# Mutating a nanobody against a pyridoxamine 5'-phosphate oxidase domain protein

The target was a pyridoxamine 5'-phosphate oxidase N-terminal domain-containing protein from Actinomycetes.

Target sequence: MTAPEELRAAKYVLLTTFRRDGSAVSTPVWILPAPGDELAIWTGEDTGKIKRIRRDNRVTLAPCTVRGRVLGETVEATARIGSREQTHWAARRILRKYGLIGLSVLAGSLLKNRRLGGVAVFLTL

Starting nanobody, numbered sequentially along the chain: QLQLVESGGGLVQAGGSMRLSCAASRNIINFMMGWHRQAPGKQRELVAKISSLSTTYADSVKGRFTISRDNTKNTVYLQMNSLKVEDTAVYYCAAFEVYKIKQYWGQGTQVTVSS

Structure prediction before any mutation:
């Protein structure tokens, strides 16, 4: 199985982003297949990873466990921040893929933010 | 496990050019390579980064600096043109080993731009 195929089949990926000083930060995230052979994540709007991506959109991805143990090949990708419409698309895909667990995560975001929070990030390999 | 050695720094007049080199102790084909700099009293900041997909430059150097790599020589270069006094800093070579998720730094080389 190729690295892109592994990532599309994965539940979690280890996303590595970079601080201003060049140091790396790695975080396990849910991964979604996206149109056009892209991948997508849905994540908190005000997280450090979003700030880092806005500054430096060159990231890496590896399939991983929920705890972040790498399970396959790490690859480079270009990240872009999705629109509000694309964020709603990603939320709907989380519900479809993860069912009640996805619903509880999205409901928690709505209660905390009084709106559907979060942001979609699209990844091109 | 990876050693990085910067060279090519020194004193240069504003408007001048300088080329930095970063020699790696082994093959760099699977690394994201970069140059960072730290001016006196400032935080270290990204200058340029080169990966298999593209190059990235800080806004302050875009159009003036060019990062390149020669994988056969395990070397990364930073060509710096139209230098300004504000470019005065210690320049560090950085390497991120993509498959190991591990980062390495060189010792740095001083670049001083005089007016």
């Amino acid at each position: 199985m190729t690295a892109p195929e592994e990532l599309r089949a994965a539940k979690y990926v280890l996303l590595t982003t970079f601080r201003r000083d060049g140091s790396a930060v790695s975080t396990p995230v849910w991964i979604l297949p996206a149109p056009g052979d892209e991948l997508a994540i849905w994540t908190g709007e005000d997280t450090g990873k979003i700030k880092r991506i806005r500054r430096d959109n060159r990231v890496t991805l590896a399939p991983c466990t929920v705890r972040g143990r790498v399970l396959g090949e790490t690859v480079e990708a270009t990240a872009r921040i999705g629109s509000r419409e694309q964020t709603h698309w990603a939320a709907r895909r989380i519900l479809r893929k993860y069912g009640l667990i996805g619903l509880s995560v999205l409901a928690g975001s709505l209660l905390k933010n009084r709106r559907l929070g979060g942001v979609a990030v699209f990844l091109t390999l | 496990q990876l050693q990085l050695v910067e060279s090519g720094g020194g004193l240069v007049q504003a408007g001048g050019s300088m080329r930095l080199s970063c020699a790696a102790s082994r093959n760099i084909i699977n690394f994201m390579m970069g140059w960072h700099r730290q001016a006196p009293g400032k935080q270290r900041e990204l200058v340029a980064k080169i990966s298999s997909l593209s190059t990235t430059y800080a806004d302050s150097v875009k159009g003036r600096f060019t990062i390149s790599r020669d994988n056969t020589k395990n070397t990364v270069y930073l060509q710096m043109n139209s230098l300004k006094v504000e470019d005065t800093a210690v320049y560090y070579c950085a390497a991120f080993e993509v498959y190991k998720i591990k980062q390495y730094w060189g010792q740095g080389t001083q670049v001083t731009v005089s007016s």

All structures and binding effects here were computed rather than measured, and may be mistaken.

## 1. T56L

Binder T56, in CDR2, only grazed target R58. With leucine in its place, predicted binding was greatly improved, and the candidate became the working design. L56 lay against target D56 and R58, while binder L53 reached target L125. The longer nonpolar side chain probably covered the carbon-rich parts of the two charged residues better than threonine had.

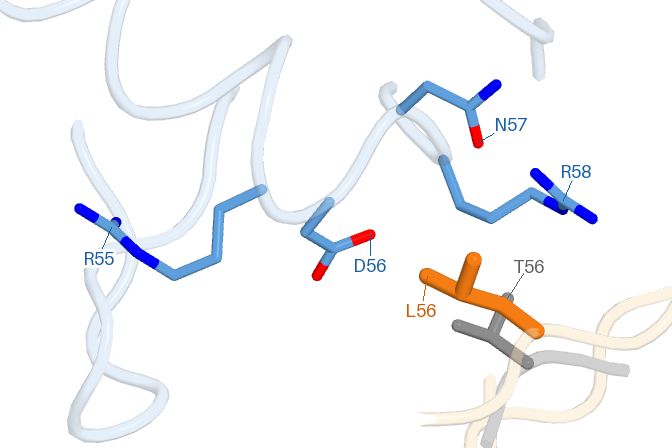
T56L beside target D56 and R58, with the old side chain gray, the new one orange and target residues blue. Dashes in these pictures mark polar contacts in a single prediction; the text counts only contacts that most of the models share.

## 2. S52G

Binder S52, in CDR2, made hydrogen bonds to target E76, including through its backbone. The predicted effect of glycine was negative. G52 had no lasting target contact, and binder L53 left target E76, A77 and L125, although binder K49 gained a bond to the target R58 backbone. Serine probably anchored this stretch of the loop.

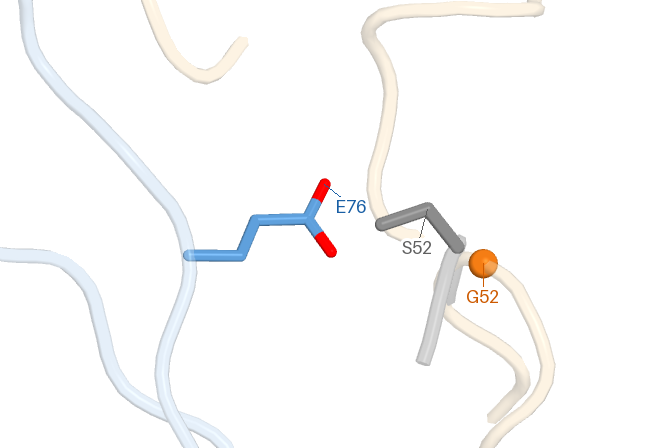
S52G next to target E76.

## 3. S52Y and S54E

This candidate replaced two CDR2 serines, S52 and S54, which hydrogen-bonded to target E76 and R58 respectively. The modelled interaction became much weaker. Y52 hardly reached E76, and E54 rested against R58 without forming a salt bridge. Binder L53 also lost its packing with target E76 and A77. The missing hydrogen bonds were a plausible cause, but the effects of the two mutations could not be separated.

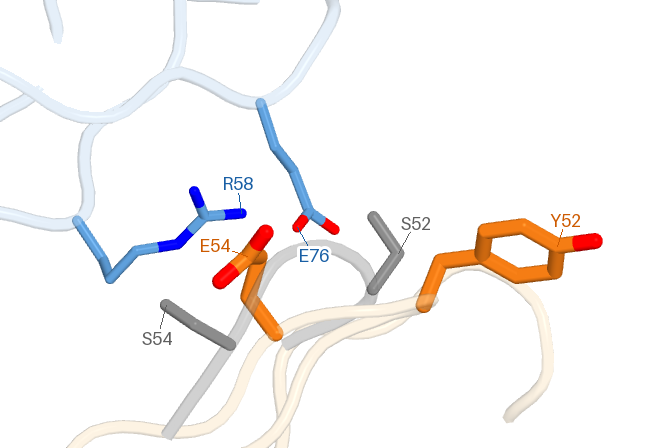
S52Y and S54E with target R58 and E76.

## 4. K49M

Binder K49, in CDR2, formed a salt bridge with target D56 and lay alongside target R58. Methionine was predicted to be strongly deleterious, and the candidate could not be placed reliably on the target. Because methionine has roughly the reach of lysine without its charge, the result suggested that the salt bridge was important.

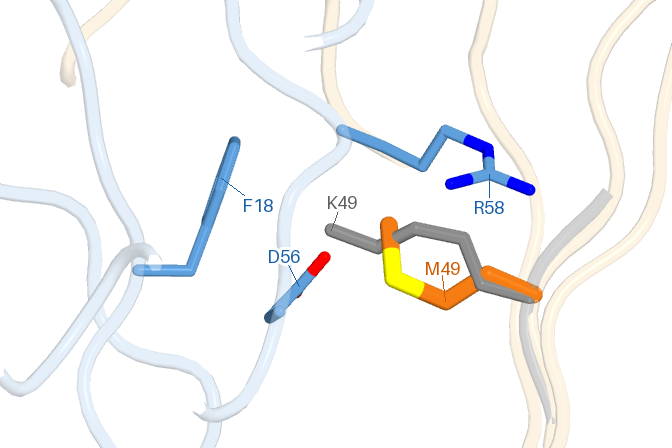
K49M overlaid on the earlier design's pose, near target F18, D56 and R58.

## 5. S52K and L56N

In the binder's CDR2, S52 bonded to target E76, and L56 covered target D56 and R58. Mutating them to lysine and asparagine sharply reduced predicted binding. K52 only skimmed E76, while N56 exchanged the leucine's packing for a hydrogen bond to target N57. That bond apparently did not repay the losses, though either mutation could have caused most of the decline.

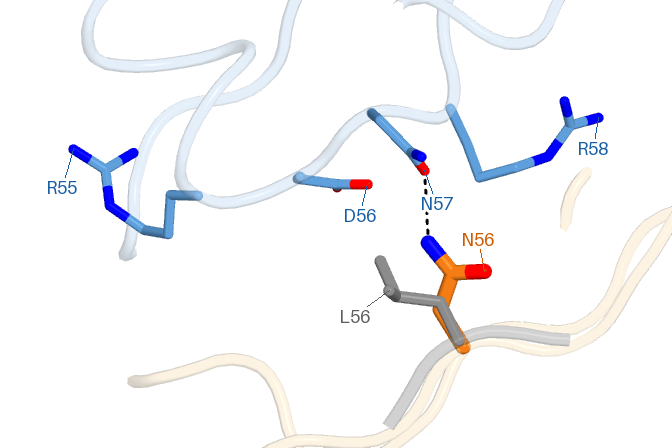
L56N beside target D56, N57 and R58.

## 6. I101F

Binder I101, in CDR3, lightly brushed target L14, T16, S26, V70 and T74. The phenylalanine candidate was far inferior by the score. No dependable binding arrangement emerged, so its contacts could not be read. A side chain near so many residues may have had little room to grow into a rigid ring.

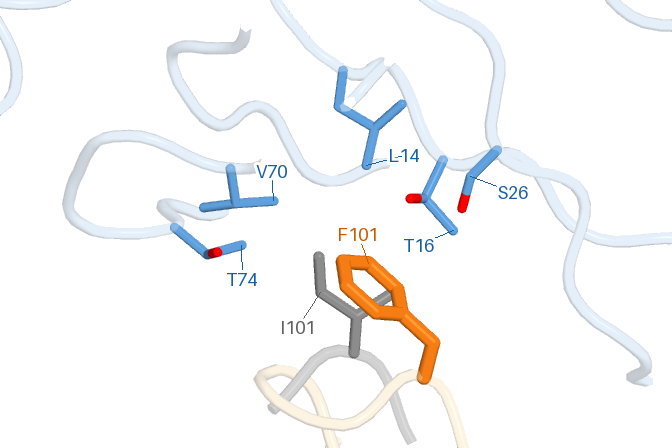
I101F among target L14, T16, S26, V70 and T74.

## 7. V98F

Binder V98, also in CDR3, nestled against target T60, T74, V75 and E76. Phenylalanine here had a large negative predicted effect and left the binder's placement uncertain. The compact, branched valine probably fitted this surface in a way that an aromatic ring could not.

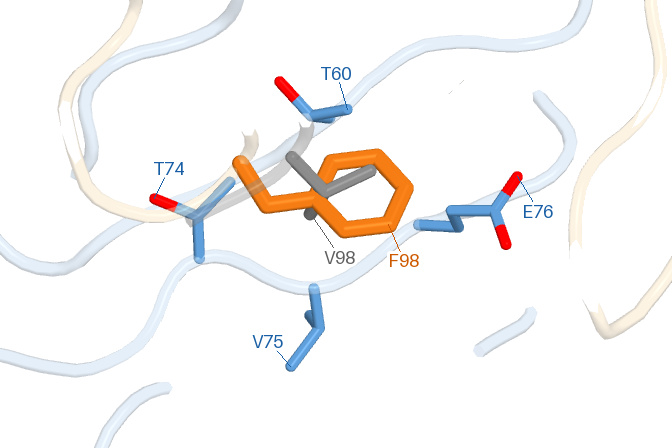
V98F with target T60, T74, V75 and E76.

## 8. S51H and S52N

The adjacent CDR2 serines S51 and S52 both hydrogen-bonded to target E76. With histidine and asparagine in their places, the modelled interaction was much weaker, and no reliable complex was obtained. Both replacements can donate hydrogen bonds, so a poor geometric fit of one or both seemed likelier than a lack of polar groups.

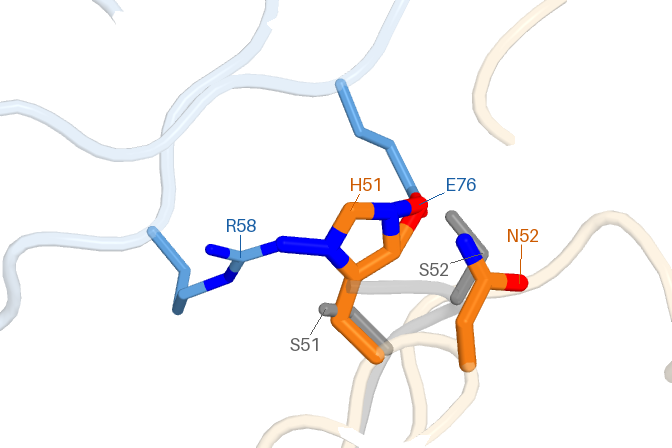
S51H and S52N near target R58 and E76.

## 9. S54G

Binder S54, in CDR2, hydrogen-bonded to target R58. Glycine was predicted to be beneficial, and S54G joined T56L in the working design. G54 made only faint contact with R58, and some packing disappeared elsewhere, including that of binder L56 with target D56. The contacts did not explain the gain. Glycine may have allowed a more comfortable backbone turn.

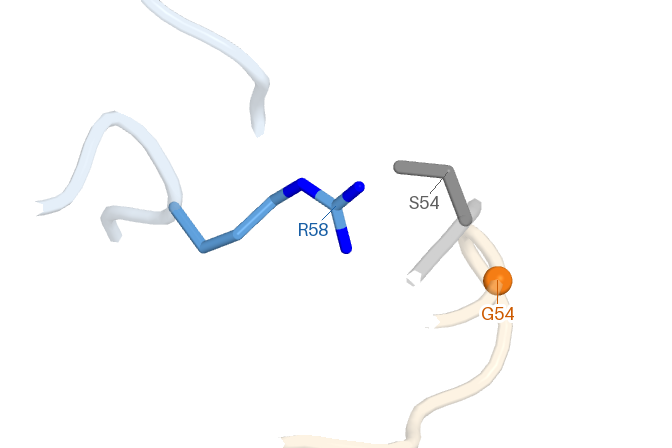
S54G beside target R58.

## 10. S51N

In the new working design, binder S51 still hydrogen-bonded to target E76. Predicted binding was reduced by asparagine. N51 bonded to target R58 instead and merely leaned on E76, while binder F96 and V98 lost contact with target T60 and V75 respectively. Serine's short hydroxyl group seemed better placed to meet the carboxylate.

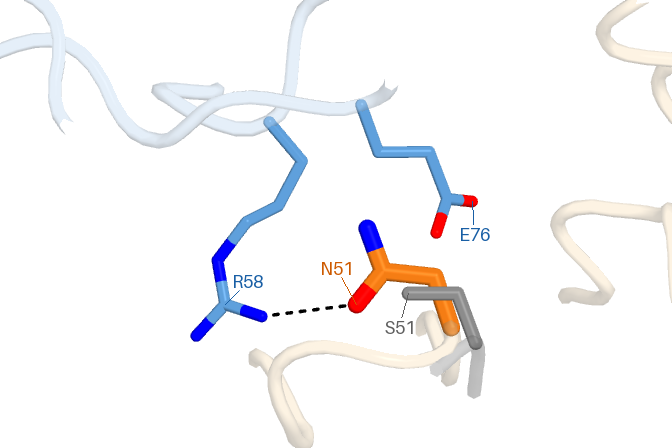
S51N with target R58 and E76.

## 11. S51Y and S52H

Binder S51 and S52, the hydrogen-bond partners of target E76, became tyrosine and histidine. This candidate was inferior by the score. Y51 packed against E76 without bonding to it, although binder H52 and L53 both bonded to E76 through their backbones. Farther away, the salt bridge between binder E45 and target R20 disappeared. Loss of the serine hydroxyls may have mattered, but neither mutation could be singled out.

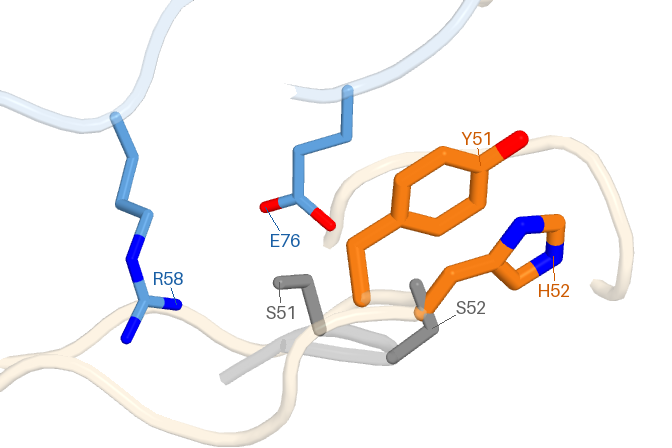
S51Y and S52H beside target R58 and E76.

## 12. I101V

Binder I101 now rested against target T74. Shortening it to valine weakened the modelled interaction. V101 only grazed target T16, S26 and T74, and renewed packing of binder L56 on target D56 did not compensate. Together with I101F, this suggested a narrow size preference, with valine too short and phenylalanine too bulky.

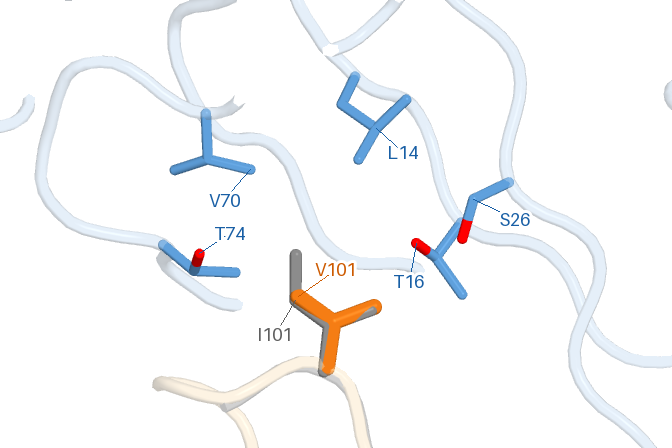
I101V near target T16, S26 and T74.

## 13. S51H

Histidine replaced binder S51, which bonded to target E76, this time with S52 left intact. The predicted effect was strongly negative, and the binder found no trustworthy placement. S51H was therefore damaging even without S52N. Size alone was an incomplete explanation, since the larger tyrosine, paired with S52H, had cost less. What every replacement shared was loss of the serine hydroxyl.

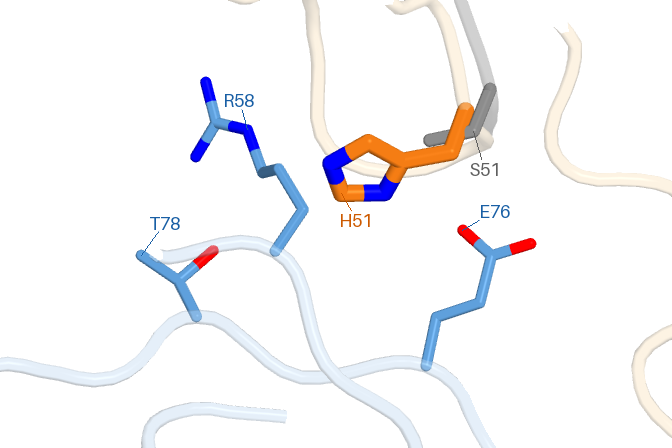
S51H with target R58, E76 and T78.

## 14. L53D

Binder L53, in CDR2, lay against target E76 and A77. Aspartate greatly reduced predicted binding. The resulting complex was too uncertain to interpret, but the mutation probably both removed nonpolar packing and put a negative charge close to that of E76.

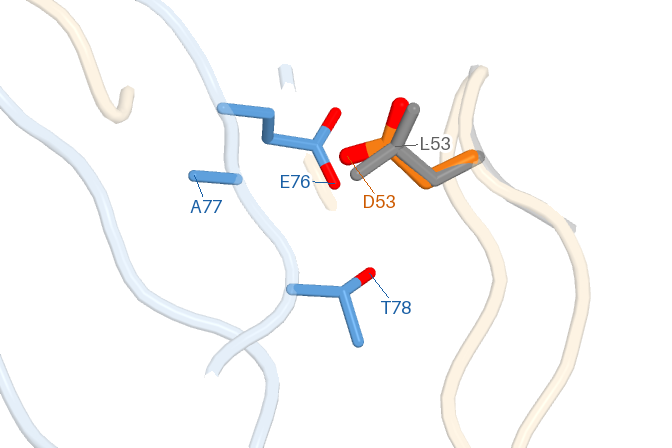
L53D overlaid on the earlier design's pose, near target E76, A77 and T78.

## 15. V98Y

In the working design, binder V98 contacted target T60, T74 and V75. Tyrosine was predicted to be highly deleterious. Y98 nevertheless packed against target T60, T74 and E76 and made hydrogen bonds to the last two. Elsewhere, binder M32, K49 and Y99 lost packing with target R58, D56 and E73 respectively. As with phenylalanine, the ring was probably too large, here gaining local contacts at the expense of the wider fit.

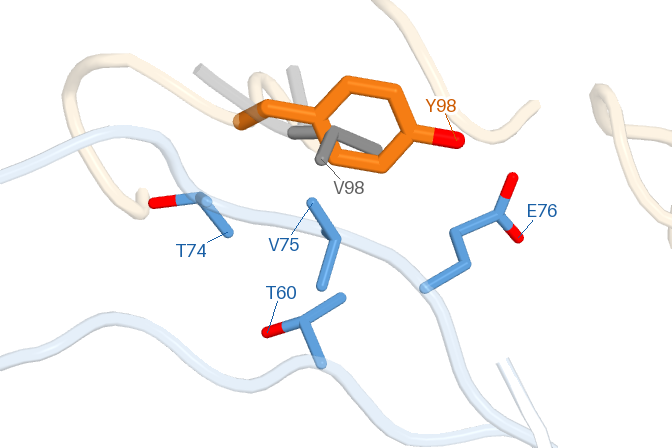
V98Y among target T60, T74, V75 and E76.

## 16. L56W

Binder L56 lay along target R58. When it became tryptophan, the modelled interaction grew much weaker. W56 made only glancing contact with target R55, N57 and R58, although binder S51 gained a hydrogen bond to R58. Leucine's advantage therefore seemed to depend on its shape as well as its nonpolar character.

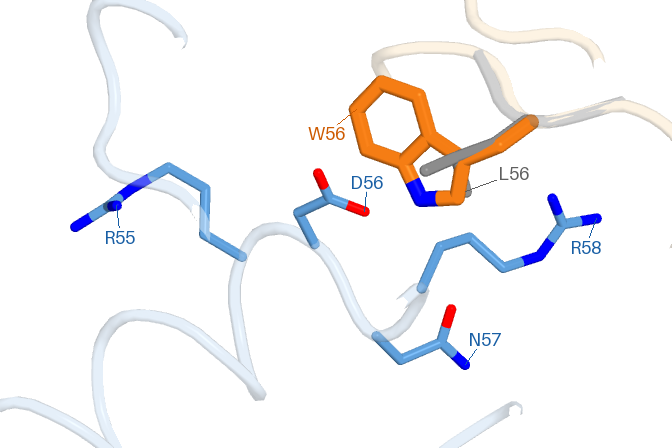
L56W beside target R55, N57 and R58.

## 17. N30G and Y99S

Binder N30, in CDR1, had no persistent target contact, whereas Y99, in CDR3, leaned on target E73. The candidate with glycine and serine was superior by the score, and both mutations entered the working design. G30 likewise lacked a stable partner, and S99 just brushed target T74. Binder K49 shifted its packing from target D56 to R58, and binder L56 regained target D56. These changes did not clearly explain the gain. The loops may have settled more easily, but neither mutation was tested alone.

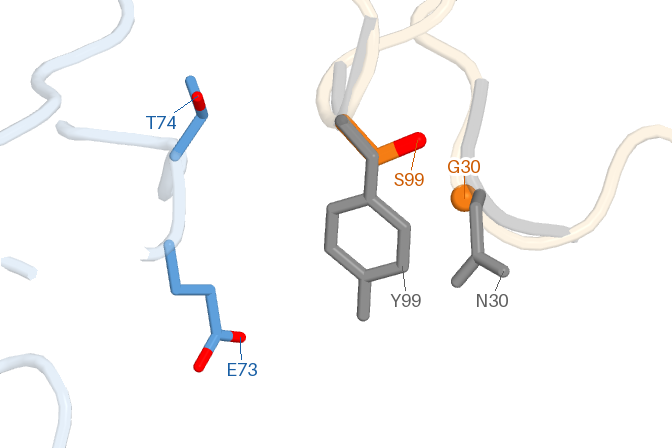
N30G and Y99S, shown with target E73 and T74.

## 18. Q103N

Binder Q103, in CDR3, hydrogen-bonded to the backbone of target G22 and A24. Predicted binding was essentially unchanged with asparagine, and the working design kept glutamine. The shorter N103 retained only the bond to G22, suggesting that the bond to A24 added little.

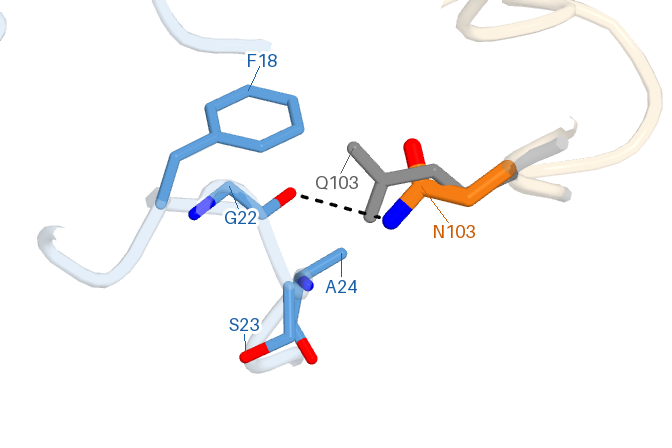
Q103N near target G22, S23 and A24.

## The final design

The best design carried N30G, S54G, T56L and Y99S. Its predicted binding was greatly improved over the start, and its interface was modelled with confidence.

Final sequence: QLQLVESGGGLVQAGGSMRLSCAASRNIIGFMMGWHRQAPGKQRELVAKISSLGTLYADSVKGRFTISRDNTKNTVYLQMNSLKVEDTAVYYCAAFEVSKIKQYWGQGTQVTVSS

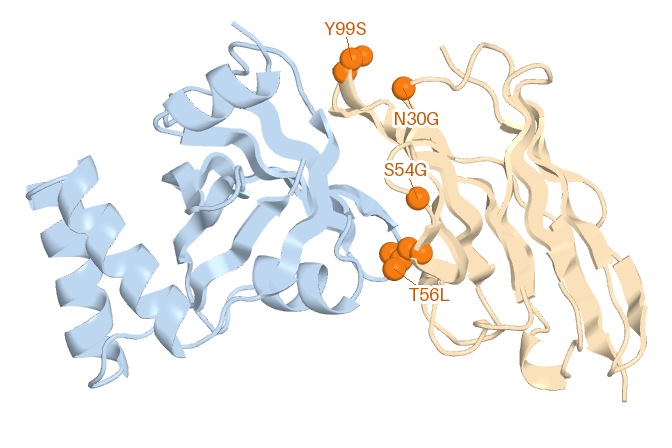
The final complex, with the target pale blue, the binder pale orange and side chains that differ from the start as orange spheres.

## What the target wants from a binder

The predictions favored a CDR2 fitted closely around target D56, R58 and E76. In the binder, this meant a positive lysine at 49 for the salt bridge, serines at 51 and 52 to hydrogen-bond to target E76, and glycine at 54. Leucine was favored at 53, against target E76 and A77, and at 56, against target D56 and R58.

In CDR3, the predictions favored aliphatic side chains of particular sizes near target T74: valine at 98 and isoleucine at 101. Position 103 accepted either glutamine or asparagine against the target backbone, and G30 and S99 were supported only as a pair. Binder M32 and F96 covered target F18, and framework residues met target R20, D21 and G22, but these binder positions were not varied.

The predictions disfavored aromatic rings at binder positions 51, 56, 98 and 101, aspartate at 53, removal of the charge at 49, and replacement of either serine facing target E76.